Q: What surface of the target does the binder cover?

A: The target is a HipA-like C-terminal domain-containing protein from Gammaproteobacteria. A 64-residue minibinder covers a largely hydrophobic patch of its helices, bordered by loops and charged side chains. All structures and binding outcomes here are computed predictions, not measurements.

Q: Here are the sequences.

Target: MESVYSLLQKAPATILDYETTLRILIEKITSSHMVRVQNYRFDVQGFIIDWVRRDLLNIIFGNSDNHGRNTAFMKADNEITLAPIYDFAPMKADPEGIPRTMKWSLACESGGEYNFGAIAQALAEWITPDTLLNALSETASQLVDLPSRLKVRGVPVQILEMPSIGFKFIPDKLARWGLL

Starting binder: MMPRFLRYMYQFLYAVVLDESANDFLDAVEEEGFEDLVDEDEEDPEHGGLFKALYKSLKNERNQ

Computed backbone of the complex, before any changes:
């Protein structure tokens, strides 16, 4: 398992957005010995969907320790994928944080608001915008239903009412961002 | 840095949204060291006791 954080340490320090970060990661993985010589598969479209979906979840849940520490690649069944969130152990992180690889460019993200249409256009080189937006809308519908799903699983009401997560504000955020 | 017990609480939320098994979450918590996580949880002035309550709720559901 190799962390996204480790891969980015080999890139120029001027990387400040997710669009550039994704390009570097895709180029490094697709040109790797594992992919070119050992014939490992790397599903670029699936990787992008997974990356953007995880970022949406981090944004919604306010997870401040989310990108470089909790994201890694794994190698299984001759395929390279992002490791499952619950199966990832944090890698060493720069105490000063990753140099702003944790946000989209200003055209896509500003003032805590997100333009997922613009994000999809920025990634259109690798994935059809409708394909990405449909996947995000599916996740958004799961987020709207999340408090009910947690309640059925027996999650204590004290967690459902935590102000730091703000479950009641999720539908309004998703609607503002065009995902509902 | 976020306390470990809060990180596991977020990982559980991610797993539910991504339709992943709660059993995998419980197994990961047990491998990490449940008692150490409970100790962190109990010392937290804002969230003390919430992780333990979540874990017990999910554990009881699994055993039914």
């Amino acid at each position: 398992m190799e962390s996204v954080y480790s891969l980015l340490q080999k890139a120029p320090a001027t990387i400040l957005d997710y669009e550039t970060t994704l390009r570097i990661l895709i180029e490094k993985i697709t040109s790797s010995h594992m992919v070119r010589v050992q014939n490992y598969r790397f599903d670029v479209q699936g990787f992008i969907i997974d990356w953007v979906r995880r970022d949406l979840l981090n944004i919604i849940f306010g997870n401040s320790d989310n990108h470089g520490r909790n994201t890694a690649f794994m190698k299984a069944d001759n395929e390279i994928t992002l490791a499952p969130i619950y199966d990832f152990a944090p890698m060493k992180a720069d105490p000063e944080g990753i140099p702003r690889t944790m946000k989209w460019s200003l055209a896509c993200e500003s003032g805590g608001e997100y333009n997922f249409g613009a994000i999809a256009q920025a990634l259109a080189e690798w994935i059809t915008p409708d394909t990405l937006l449909n996947a995000l809308s599916e996740t958004a519908s799961q987020l709207v239903d999340l408090p009910s799903r947690l309640k059925v699983r027996g999650v204590p009401v004290q967690i459902l009412e935590m102000p730091s997560i703000g479950f009641k504000f999720i539908p309004d955020k998703l609607a503002r961002w065009g995902l509902l | 840095m976020m306390p470990r017990f809060l990180r596991y609480m977020y990982q559980f939320l991610y797993a539910v949204v991504l339709d992943e098994s709660a059993n995998d979450f419980l197994d990961a918590v047990e491998e990490e060291g449940f008692e150490d996580l409970v100790d962190e949880d109990e010392e937290d002035p804002e969230h003390g006791g919430l992780f333990k309550a979540l874990y017990k709720s999910l554990k009881n559901e699994r055993n039914q």

With this binder as the reference, what does L13K/D24Q do?

A: It is predicted to be deleterious. Binder Leu13 originally rests against target Phe61 and Leu150, while binder Asp24 only grazes target Tyr86. The mutant cannot be placed reliably. Burying a charged lysine is a plausible cause, though the mutations are not separated.

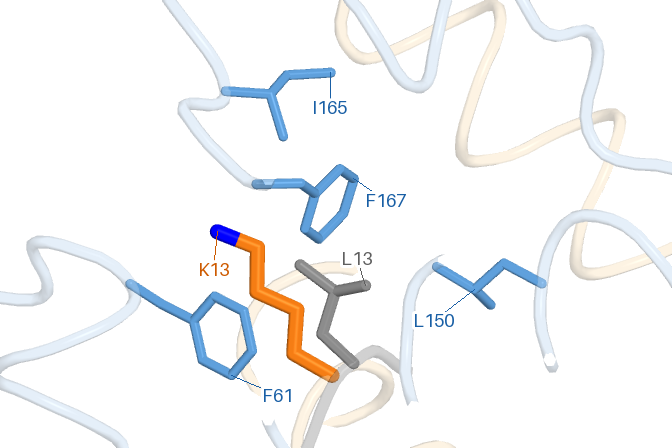
L13K near target Phe61 and Leu150, with the old side chain gray, the new one orange and target residues blue. Only one of the repeated predictions is pictured each time, with dashes for its possible hydrogen bonds; the description keeps to bonds found in a majority of the models.

Q: What about M1G/R62Y?

A: Computed binding is about unchanged, so the reference stays. Binder Met1 brushes target Asp65, glycine makes no lasting contact, and neighbouring Met2 also lets go. Neither residue at binder position 62 engages the target.

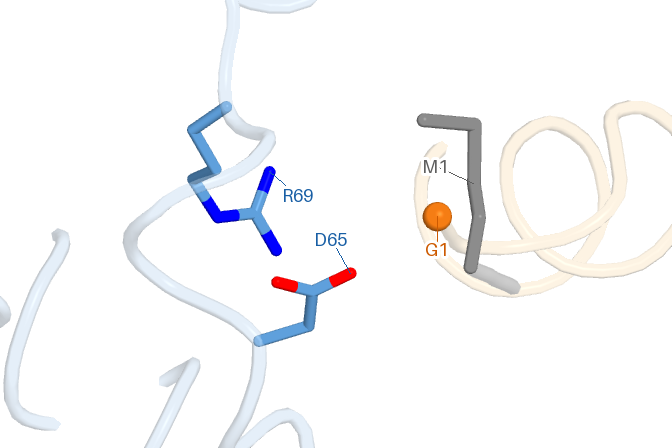
M1G near target Asp65 and Arg69.

Q: And V16Q/S57A?

A: This mutant scores above the reference and replaces it. In the binder's first helix, Gln16 trades some of valine's packing for a hydrogen bond to target Arg153. In the fourth, Ala57 loses serine's hydrogen bond to the backbone of target Gly154 but still touches Pro156. Binder Glu61 also gains a salt bridge to target Arg153. Either mutation could be responsible.

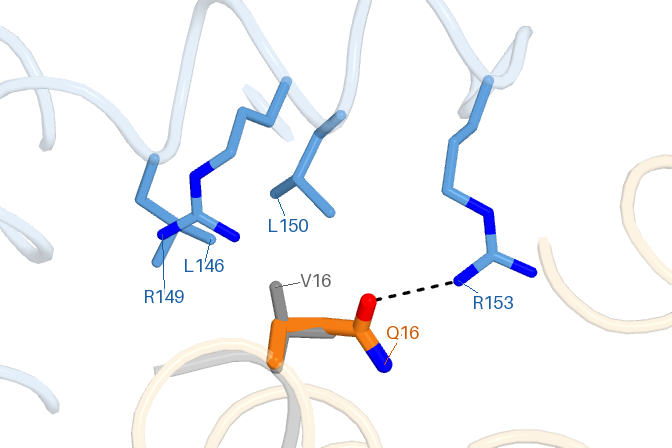
V16Q among target Leu146, Arg149, Leu150 and Arg153.

Q: How does F25I fare?

A: The modelled interaction gets much stronger, and the mutation is kept. Phe25, in the binder's second helix, has no stable target contact, whereas isoleucine settles against target Tyr86. Binder Tyr10 and Glu46 also gain hydrogen bonds to target Gly62 and Ser164, respectively. The smaller, branched side chain may let the whole binder seat better.

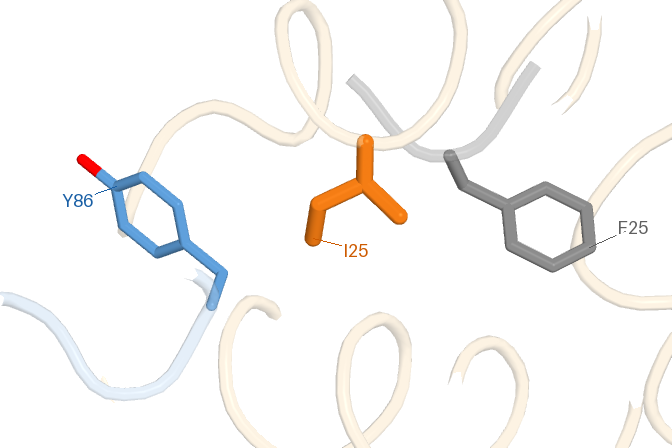
F25I beside target Tyr86.

Q: What happens with M9Y?

A: Computed binding goes down. Binder Met9 hardly reaches target Ile165; tyrosine contacts target Ile159, Met162 and Ile165 and adds a hydrogen bond. However, binder Tyr10 loses its hydrogen bond, and Val17 and Leu18 lose some packing. The ring perhaps gains its contacts at the expense of the rest of its helix.

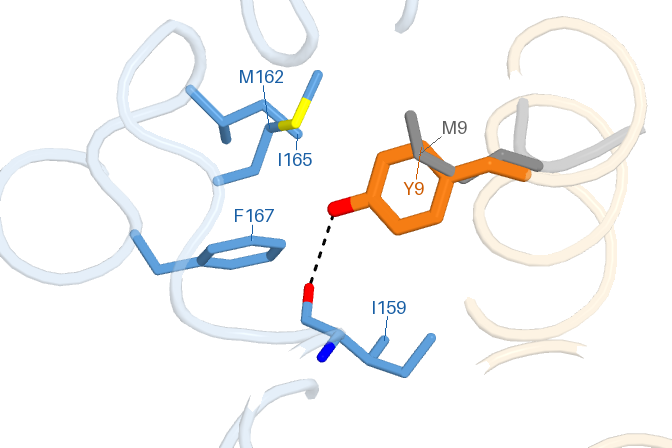
M9Y near target Ile159, Met162 and Ile165.

Q: And Y14V/L18F?

A: The pair is predicted to be strongly deleterious. Binder Tyr14 lies against target Leu57, Phe61 and Ile85 and hydrogen-bonds to Asn58 and Asn63. Valine keeps only the leucine and phenylalanine contacts, and the binder shifts. Binder Phe18 touches target Arg53 and Leu57 just as leucine does, so losing the tyrosine seems the likelier cause.

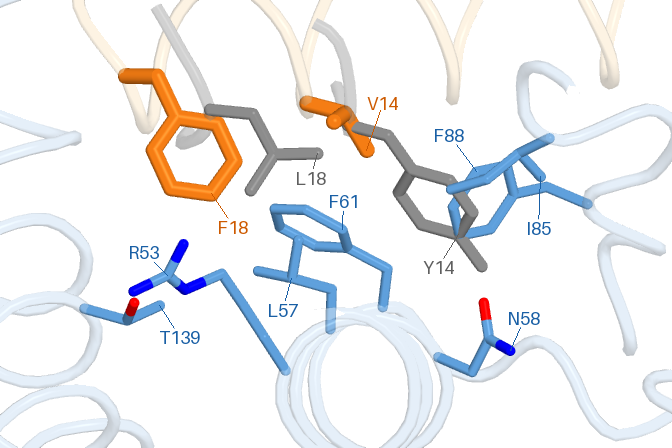
Y14V/L18F with target Arg53, Leu57, Asn58, Phe61 and Ile85.

Q: What does M1D/Q16V do?

A: Computed binding goes up, making this the reference. Binder Asp1 forms a salt bridge with target Arg69, where methionine has no steady partner. The restored binder Val16 gives up the hydrogen bond to target Arg153 and adds packing against Leu146. Since both directions at position 16 appear in beneficial pairs, neither residue is clearly preferred.

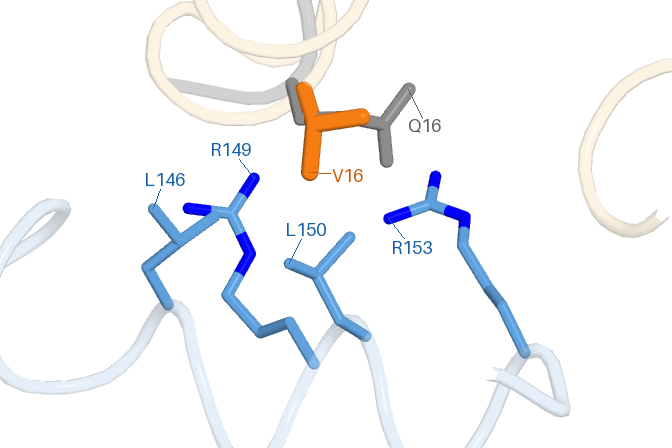
Q16V among target Leu146, Arg149, Leu150 and Arg153.

Q: How about V16T/E20Q?

A: It scores far below the reference. Binder Thr16 and the backbone of Gln20 both gain hydrogen bonds to target Arg153, but the binder moves, breaking the salt bridges from its Asp1 and Arg7 to target Arg69 and Asp65. The new polar contacts may favor a poorer overall placement.

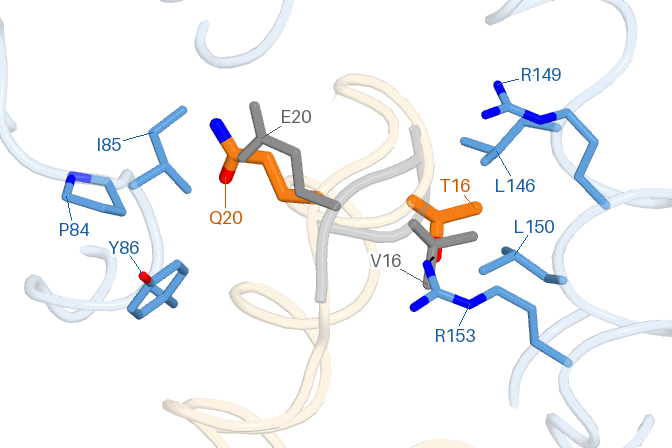
V16T/E20Q with target Tyr86, Leu146, Arg149 and Arg153.

Q: And L54I?

A: It is predicted to be neutral and is not kept. Both isomers touch target Leu150, suggesting some tolerance of shape. A salt bridge appears between binder Asp19 and target Arg149 without evident benefit.

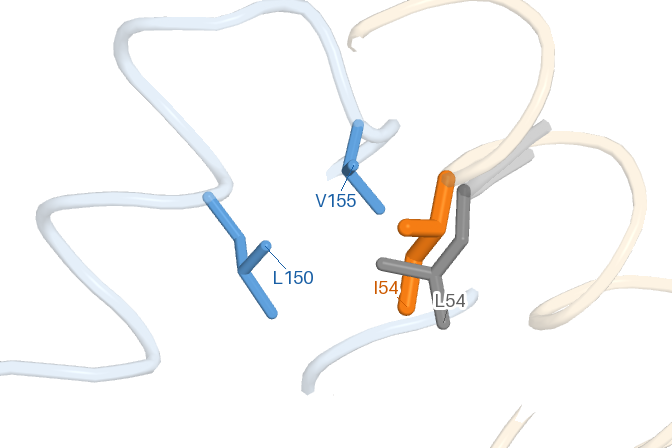
L54I beside target Leu150 and Val155.

Q: What comes of I25W/L58E?

A: The modelled interaction gets weaker. Binder Ile25 nestles against target Tyr86 and Phe88, whereas tryptophan merely skims Tyr86. Binder Glu58 gains a salt bridge to target Arg153, which leucine scarcely reaches. Together with F25I, this suggests that large aromatics fit position 25 poorly, although L58E may contribute.

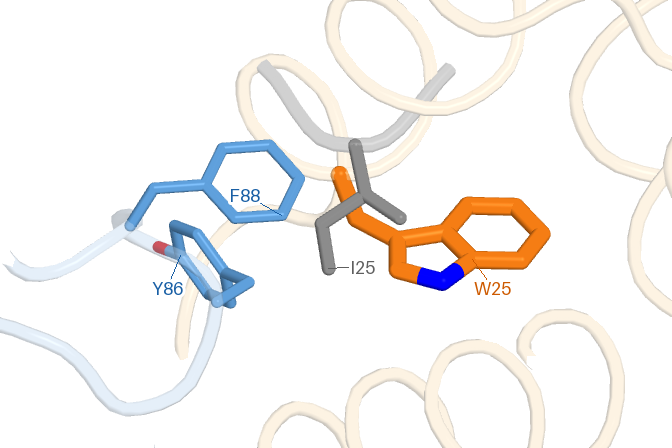
I25W beside target Tyr86 and Phe88.

Q: What about Q11F/Y14W?

A: Computed binding drops. Binder Phe11 keeps glutamine's neighbours and adds target Ile85. Binder Trp14 reaches target Arg54 but loses Phe61 and the hydrogen bonds to Asn58 and Asn63; the salt bridge from binder Asp1 also goes. Tryptophan probably cannot reproduce the placement of tyrosine's hydroxyl, though its effect is not isolated.

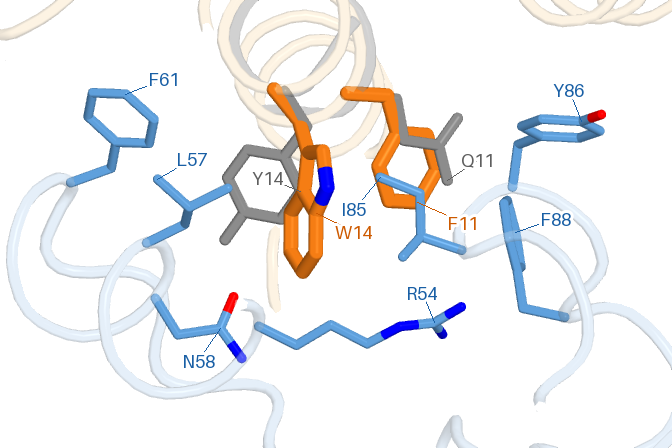
Q11F/Y14W with target Arg54, Asn58, Phe61, Ile85 and Tyr86.

Q: And Q11I/E46T?

A: This mutant scores level with the reference, which stays. Binder Ile11 retains target Tyr86 but loses Phe88. Binder Thr46 touches target Ile165 in place of glutamate's contacts with Met162 and Ser164, including a hydrogen bond. These exchanges may be minor or may cancel.

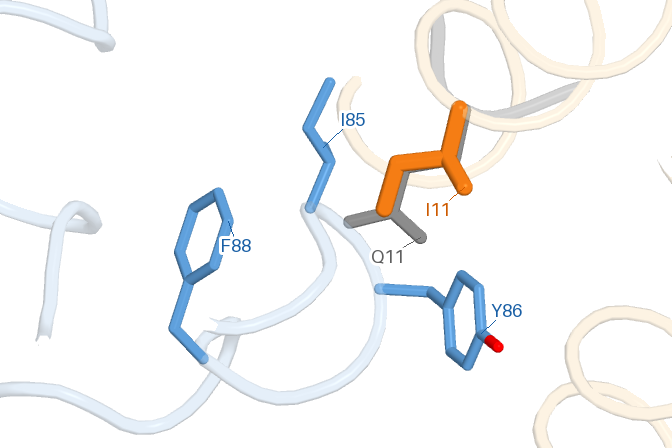
Q11I near target Ile85, Tyr86 and Phe88.

Q: How does V16W/E61D compare?

A: It is predicted to be deleterious. Binder Trp16 keeps valine's contacts and adds target Arg153, while binder Asp61 preserves the salt bridge to that arginine. The contacts do not explain the decline.

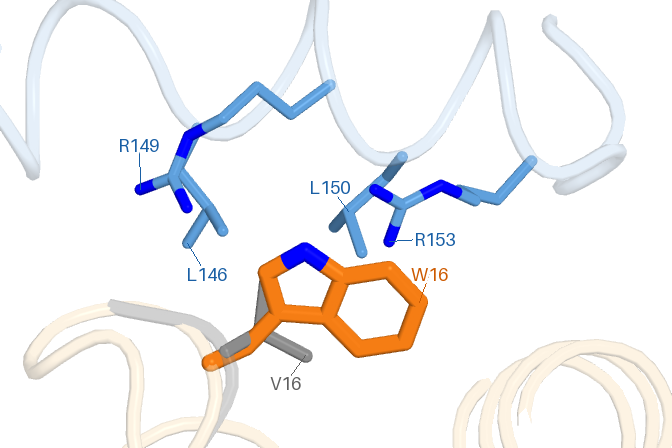
V16W among target Leu146, Arg149, Leu150 and Arg153.

Q: What does E20L/G49L do?

A: The modelled interaction gets stronger, and both mutations are carried forward. Binder Leu49 packs against target Ile159, which glycine hardly reaches, while binder position 20 still only grazes target Tyr86. The backbone of binder Val17 gains a hydrogen bond to target Gln142. Leu49 plausibly fills a gap and steadies its helix, but the credit belongs to the pair.

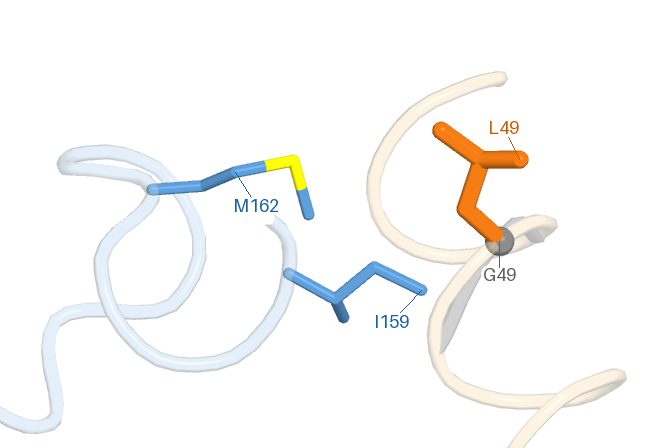
G49L beside target Ile159 and Met162.

Q: And Y8F/S21M?

A: Computed binding goes down sharply, and the mutant has no dependable placement. In the reference, binder Tyr8 leans on target Phe88, and binder Ser21 sits in a loop without lasting target contact. These contacts do not reveal whether the lost hydroxyl or the altered loop matters more.

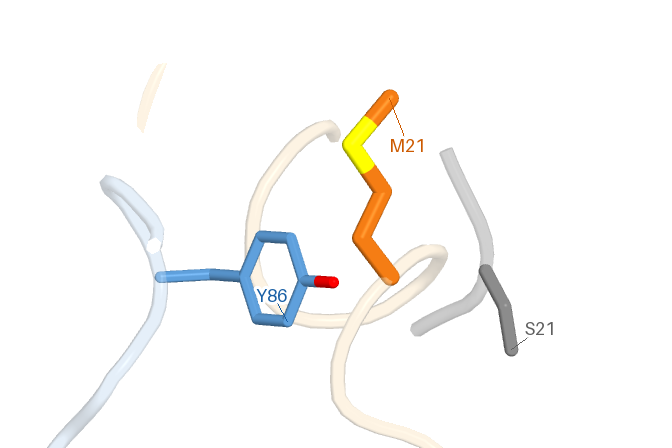
S21M near target Tyr86, with the mutant laid onto the reference's pose.

Q: Which design is best overall?

A: The one carrying M1D/E20L/F25I/G49L/S57A, which scores far above the start and has a confidently predicted interface.

Its sequence: DMPRFLRYMYQFLYAVVLDLSANDILDAVEEEGFEDLVDEDEEDPEHGLLFKALYKALKNERNQ

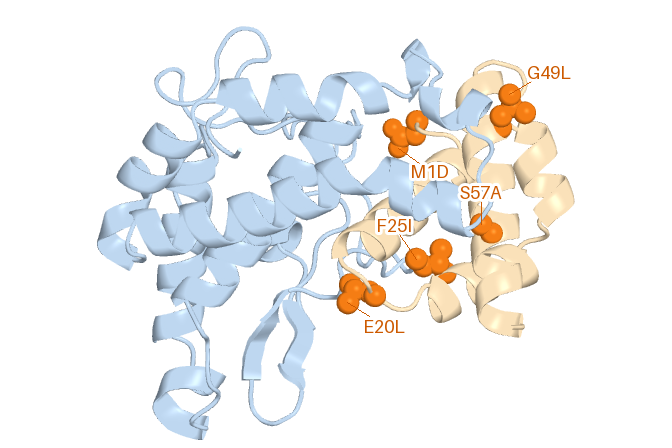
The whole complex, with the target pale blue, the binder pale orange and side chains that differ from the start as orange spheres.

Q: What does this target want from a binder?

A: The predictions favor a first helix that sets Tyr10, Leu13, Tyr14 and Val17 around target Phe61, with binder Tyr14 also hydrogen-bonding to target Asn58 and Asn63. Isoleucine at binder position 25, against target Tyr86, is the clearest single gain. Along the binder's fourth helix, leucines at 49, 50 and 54 cover target Ile159, Ile165 and Leu150. At the edges, binder Arg7 and Glu61 complement target Asp65 and Arg153, and binder position 16 accepts valine or glutamine.

On the binder, the predictions disfavor tyrosine at 9 and large aromatics at 25. From paired mutations only, they also caution against lysine at 13, replacing Tyr14, threonine or tryptophan at 16, and Y8F/S21M. Added contacts appear most useful when the binder keeps its placement and its first helix stays anchored.